Q: The target is a tail fiber assembly protein: MQYFQDSNGGRFWALDDDVIVRETPAGLEFFDPAGGQHETIPKTLVRVDSLPEPKPAVPQVVSRFQGREAMWQTEYKDRSLFEASEAIIRDSNTPAMYRRAWDELQEFKRDSEMLIAITNMLELTDEDLDKLFILAASIKV

The starting minibinder is: SEEEEREARREFRRELMVLVKKYKELMAQAESPEEKERLIREFEREVIEAWKKNEEVRGLSGLNEEDVMRIAQFMSFFLQMASRLQ

In silico complex, binder last:
């Protein structure tokens, strides 16, 4: 297999080893072994050594217990991520409706309104959330 | 597809992060309650516009305008609190 990525940071391509690749001033051109050109393959492809490893499927929903326990086990500055989130929720100025919504979550959904808001306010990256949900899904009771 | 929807949500979340960082700094520099209130309204408007941009381009499914308004209001409340507790 020969591997390429679109120079736009786009899709990865895998081509058979018998595909002939020629470099031109306009970009890469691709031919079958008989000499026919594959004109539909983008000239903007750049050769790479391998395809990226497939990422494990990241859970998008975990149970209330799994989510809360994963946050307890996750460090955030000088405390747990759960305690950092609770500090926001338990602040005396936080409207009671938001506090009830947090307390009554039955599942941790990565794309829920509450979780998006809290995790953005704590400045968690997408990578941080990936790790959090992977950890949560591994917790059994 | 679910993968396209997931990527669109990641992009929306990244845009929200940019807005949060911007408005945390602006709120810290604000000199009056009136300026802080204006910044909060602008933040909420920018959150809605970020969602509309991503919905048009990426087709964010699962979040409707009411959901995004709740996100914006929740986040704007915490921005206001953060500026008072510095």
């Amino acid at each position: 297999m020969q591997y390429f990525q679109d120079s736009n940071g786009g899709r990865f391509w895998a081509l058979d080893d018998d595909v002939i690749v020629r470099e031109t001033p306009a970009g890469l051109e691709f031919f079958d072994p008989a000499g026919g050109q594959h004109e539909t393959i983008p000239k903007t492809l750049v050769r790479v050594d391998s395809l990226p490893e497939p990422k494990p499927a990241v859970p998008q929903v975990v149970s209330r217990f799994q989510g809360r326990e994963a946050m307890w086990q996750t460090e955030y500055k000088d405390r747990s991520l759960f305690e950092a989130s609770e500090a926001i929720i338990r602040d005396s100025n936080t409207p009671a409706m938001y506090r009830r919504a947090w307390d009554e979550l039955q599942e941790f959904k990565r794309d829920s309104e509450m979780l998006i808001a809290i995790t953005n306010m704590l400045e968690l990256t997408d990578e941080d959330l990936d790790k959090l949900f992977i950890l949560a899904a591994s917790i059994k009771v | 597809s679910e993968e396209e929807e997931r990527e669109a949500r990641r992009e929306f979340r990244r845009e929200l992060m940019v807005l949060v960082k911007k408005y945390k700094e602006l709120m810290a520099q604000a000199e009056s309650p009136e300026e802080k209130e204006r910044l909060i309204r602008e933040f909420e408007r920018e959150v809605i516009e970020a969602w509309k941009k991503n919905e048009e381009v990426r087709g964010l499914s699962g979040l409707n305008e009411e959901d995004v308004m709740r996100i914006a209001q929740f986040m704007s409340f915490f921005l206001q609190m953060a500026s008072r507790l510095q």

A: All structures and outcomes here come from computational prediction, not from laboratory measurement.

Q: What does R13A/L63R do to the binder?

A: Computed binding drops sharply, so the starting design remains the template. In helix 1, binder Arg13 hydrogen-bonds to target Thr119 and the Leu124 backbone and forms a salt bridge with Asp126, none of which alanine's side chain can do. That loss is a plausible cause, but loop residue Leu63 changes too, and the variant cannot be placed reliably on the target.

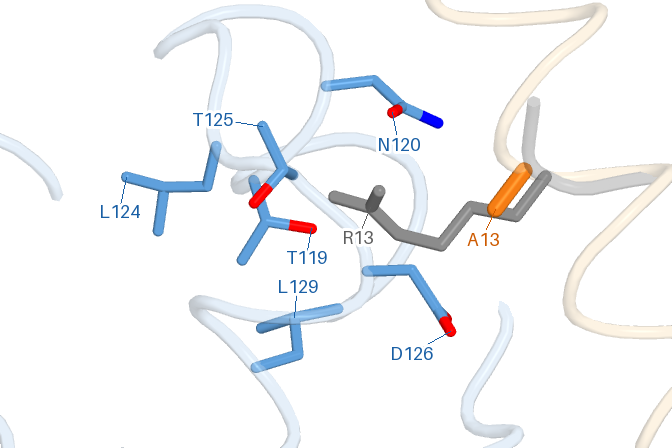
R13A near target Thr119, Leu124 and Asp126, with the old side chain gray, the new one orange and target residues blue. In every panel, a dashed line is a polar contact in that particular model; some don't hold up in repeat predictions, and the text doesn't count them.

Q: How about R9K/I71Y?

A: The modelled interaction gets weaker, and neither swap is kept. Binder Lys9 adds a salt bridge to target Asp111. In helix 3, Tyr71 rests against target Glu113 as isoleucine does, but nearby binder Asp67 loses touch with it. The larger ring may fit less well, though either swap could be responsible.

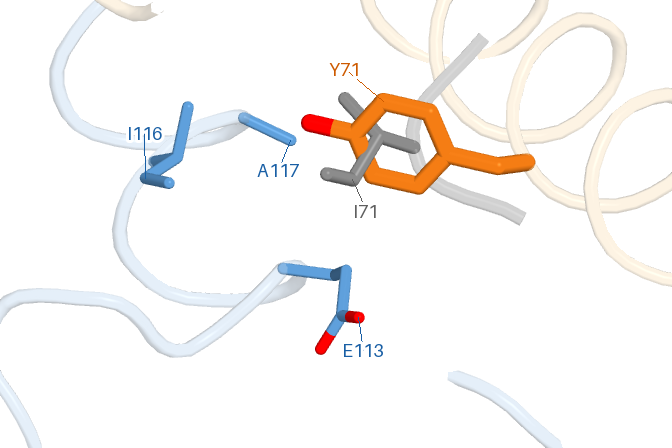
I71Y beside target Glu113, Ile116 and Ala117.

Q: What happens with A82L?

A: It is predicted to boost binding greatly, and this variant becomes the template. Neither side chain at this helix 3 position keeps a lasting contact with the target, although distant binder Arg10 gains contacts with target Arg110 and Asp111. Leucine might improve the binder's own packing, but the local contacts offer no explanation.

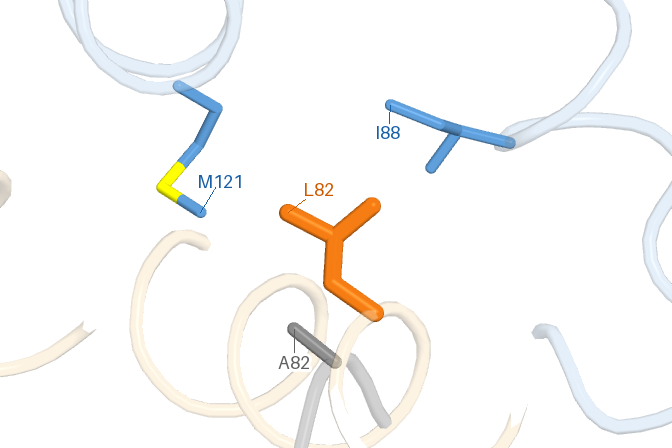
A82L with target Ile88 and Met121.

Q: And I71S/R84Q?

A: This is a much poorer predicted binder, so the template stands. Binder Ile71 sits against target Glu113, which the small, polar serine only grazes. Further along helix 3, neutral Gln84 gives up arginine's salt bridge to target Asp91. Both lost packing and lost charge pairing could contribute.

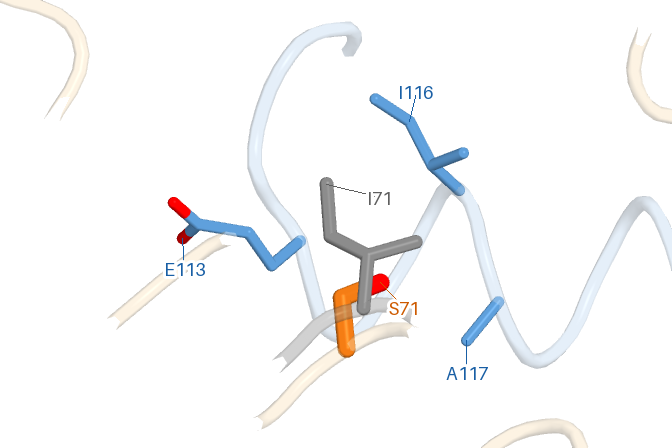
I71S near target Glu113, Ile116 and Ala117.

Q: What does E49A do?

A: Computed binding goes down steeply, and Glu49 stays. This helix 2 position has no persistent target contact either way. Elsewhere, binder Arg10 loses its salt bridge to target Asp111, and binder Arg13 a backbone hydrogen bond to target Asn120. The effect appears indirect, and its mechanism is unclear.

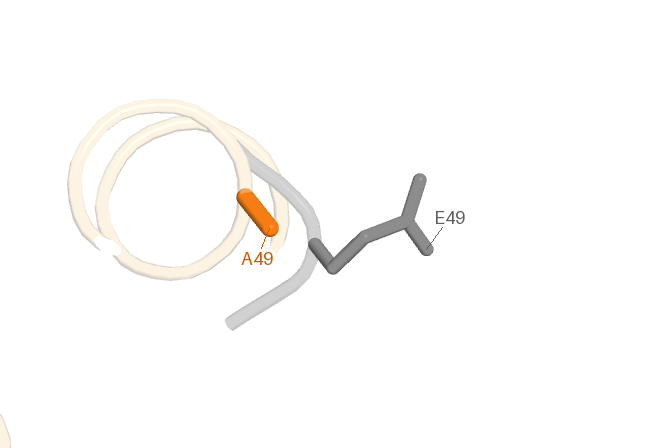
E49A, with no target residue near enough to show.

Q: How does E56Y/F77H fare?

A: It is predicted to impair binding and is set aside. Binder position 56, in helix 2, stays off the interface. In helix 3, His77 keeps phenylalanine's contacts with target Asn93 and Pro95 and adds a hydrogen bond to the Asn93 backbone, while binder Arg10 loses contacts. An extra hydrogen bond need not mean a net gain.

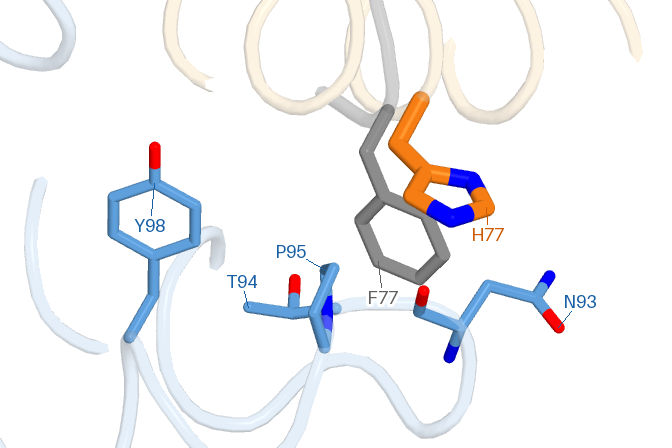
F77H beside target Asn93 and Pro95.

Q: What about V20E/F74I?

A: The modelled interaction gets much weaker, leaving the template unchanged. In helix 1, Glu20 brings a negative charge close to target Glu123. Binder Phe74, in helix 3, lies on a hydrophobic patch of target Tyr98, Met114, Ala117 and Ile118, and isoleucine no longer reaches Ile118. Repulsion, shorter reach or both may be to blame.

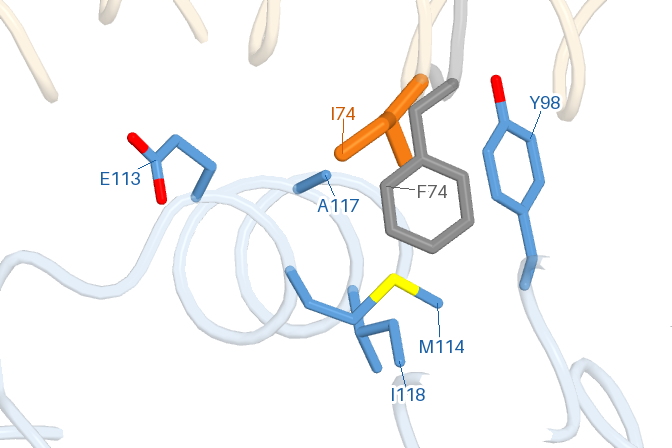
F74I among target Tyr98, Met114, Ala117 and Ile118.

Q: What comes of D67L?

A: It is predicted to diminish binding greatly and is dropped. Binder Asp67, in helix 3, sits close to the likewise negative target Glu113. Leucine removes that apparent repulsion but makes no stable target contact of its own. The position may prefer a polar side chain.

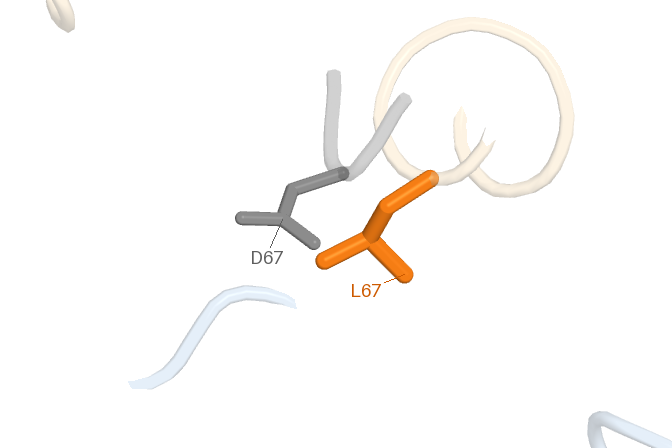
D67L, with the old binder overlaid on the new pose and no target residue close enough to draw.

Q: And D67Q/F78I?

A: Computed binding goes up, and both swaps join A82L in the template. Gln67 removes the like charge near target Glu113 while staying polar, though it has no regular target contact here. In the same helix, Ile78 retains phenylalanine's contacts with target Ile88 and Met121 and adds Ile118. A branched side chain may suit this hydrophobic surface, but neither swap can be credited alone.

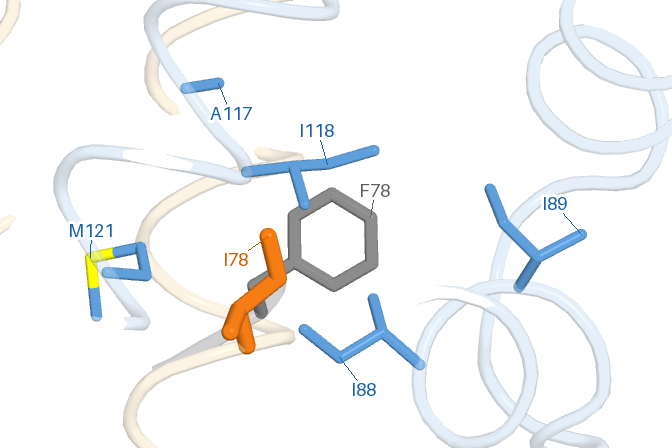
F78I with target Ile88, Ile118 and Met121.

Q: What is the effect of E5Y/K21R?

A: Predicted binding is about the same, so the template holds. Both swaps are in helix 1, where position 5 stays clear of the target. Arg21 turns lysine's simple contact with target Glu123 into a salt bridge, perhaps worth little because water competes for surface charges.

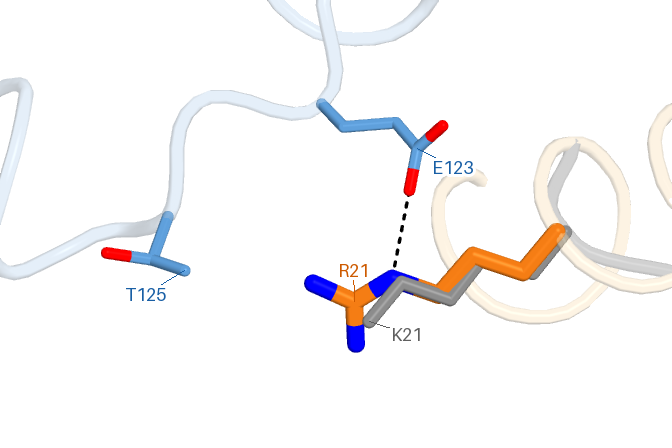
K21R near target Glu123 and Thr125.

Q: How does R14Q/I71Q turn out?

A: The variant is a far poorer predicted binder and is discarded. In helix 1, Gln14 loses arginine's salt bridge to target Asp126. Binder Gln71 still touches target Glu113 but lacks isoleucine's contacts with Tyr98 and Ala117. As with serine, a polar group may fit badly here, though a salt bridge again disappears alongside it.

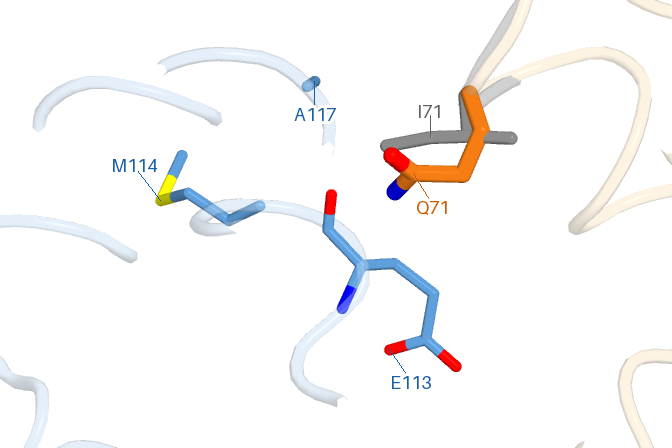
I71Q near target Glu113, Met114 and Ala117, with the old binder overlaid on the new pose.

Q: What about R14K/M81I?

A: Computed binding hardly moves, and neither swap is adopted. Binder Lys14 only brushes target Asp126, suggesting that arginine's salt bridge is dispensable, at least while a positive charge remains. In helix 3, Ile81 keeps methionine's contact with target Asp91 but loses Ile88, which binder Leu82 now touches, possibly compensating.

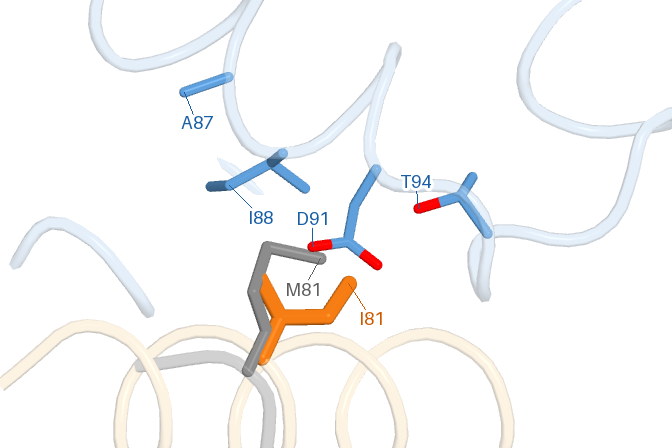
M81I beside target Ile88 and Asp91.

Q: And F74K/M81F?

A: The modelled interaction is essentially unchanged, and so the template stays. Binder Lys74 loses the ring's contacts with target Ile88 and Ile118, but still lies along Tyr98 and Ala117 and forms a salt bridge with Glu113. Its hydrocarbon stem may partly replace the ring. Binder Phe81 adds contact with target Ala87, so a gain could also be masking a loss.

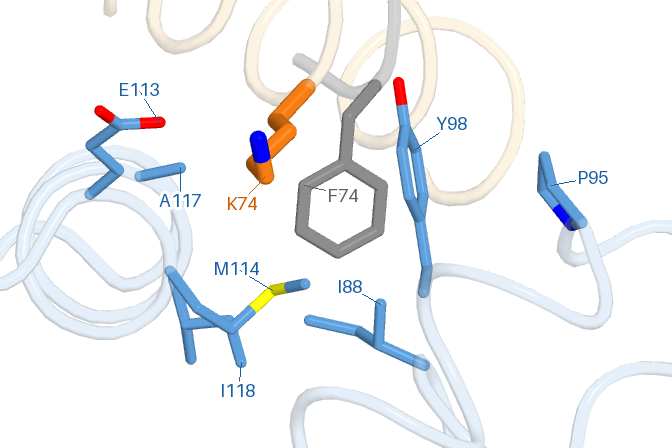
F74K among target Tyr98, Glu113, Met114 and Ala117.

Q: What does V20I/F77E do?

A: It is predicted to improve binding, and both swaps enter the template. Binder Ile20 touches target Asn120 and Met121 as valine does, perhaps filling the space better, while binder Glu77 keeps phenylalanine's contact with target Pro95. Binder Arg10 gains salt bridges to target Asp126 and Glu127 and moves away from the positive Arg110, although binder Arg13 loses its bridge to Asp126. Which swap drives the gain is unresolved.

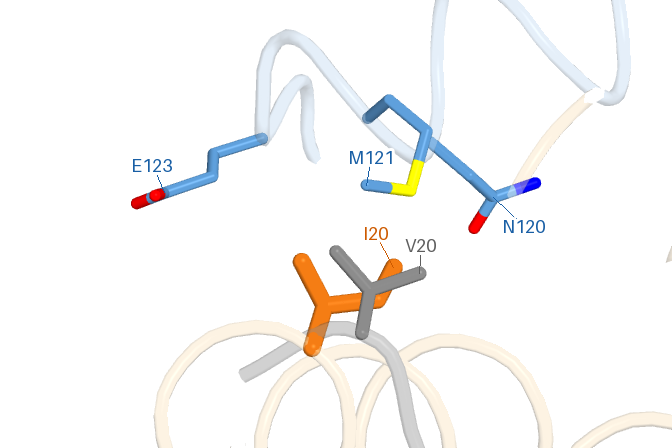
V20I beside target Asn120, Met121 and Glu123.

Q: How about M69E/L85Q?

A: Computed binding stays level, and the template is retained. Neither helix 3 position engages the target consistently, before or after, which may be why polar side chains can replace hydrophobic ones.

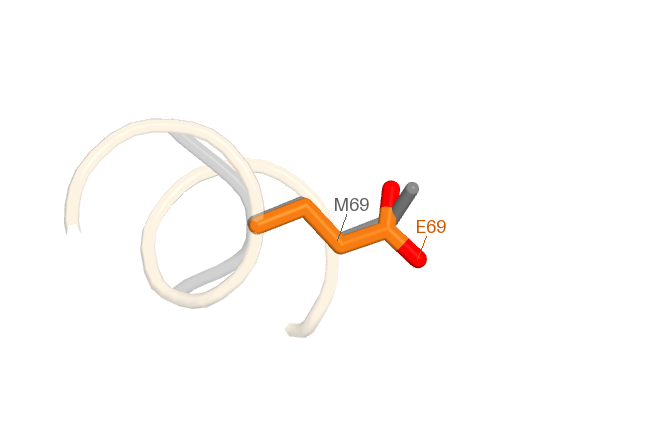
M69E, with no target residue within drawing range.

Q: What happens with I71P/F74M?

A: The modelled interaction gets far weaker, and the variant is rejected. Binder Pro71 loses isoleucine's contact with target Ile116 and, lacking a backbone amide hydrogen, may distort helix 3. Binder Met74 keeps target Tyr98, Ala117 and Ile118 but misses Ile88, Thr94 and Pro95, which the ring covers. Either change could be costly.

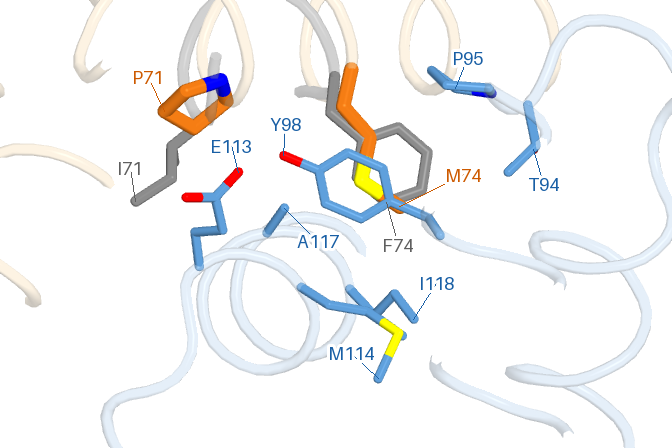
I71P/F74M near target Pro95, Tyr98, Glu113, Ala117 and Ile118.

Q: Which design is best overall?

A: The template carrying V20I/D67Q/F77E/F78I/A82L is a far better predicted binder than the start, with a confidently modelled interface. Its sequence is: SEEEEREARREFRRELMVLIKKYKELMAQAESPEEKERLIREFEREVIEAWKKNEEVRGLSGLNEEQVMRIAQFMSEILQMLSRLQ

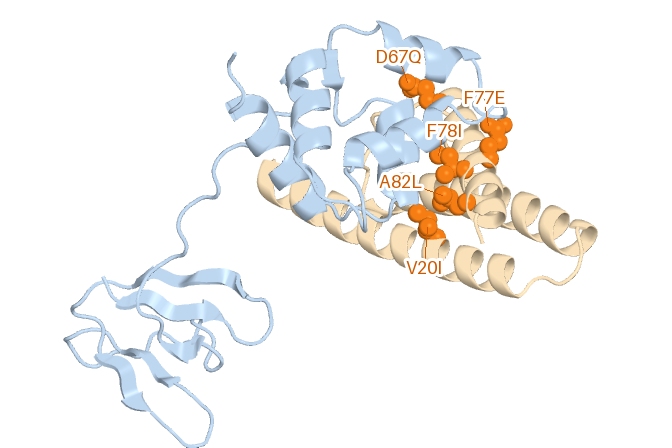
The final complex, with the target pale blue, the binder pale orange and side chains that differ from the start as orange spheres.

Q: What does this target want from a binder?

A: The predictions favor a hydrophobic face on helix 3, where Ile71, Phe74, Met75, Ile78, Leu79 and Met81 cover target Ile88, Tyr98, Ile116, Ala117, Ile118 and Met121. Binder Ile20 extends that face from helix 1, and leucine is preferred to alanine at 82.

Around it, they favor positive side chains facing the target's acids: binder Arg10 with Asp126, Glu127 and Asp130, Lys24 with Glu123, Arg70 with Glu113, and Arg84 with Asp91. Binder Arg13 supplies hydrogen bonds to target Thr119 and Leu124, and polar Gln67 to target Glu113.

The clearest swaps to avoid are D67L and E49A, each of which sharply lowers computed binding alone. Paired swaps also argue, less directly, against replacing Ile71, trimming Arg13, putting an acid at 20, or using isoleucine or methionine at 74, although lysine there is tolerated alongside Phe81.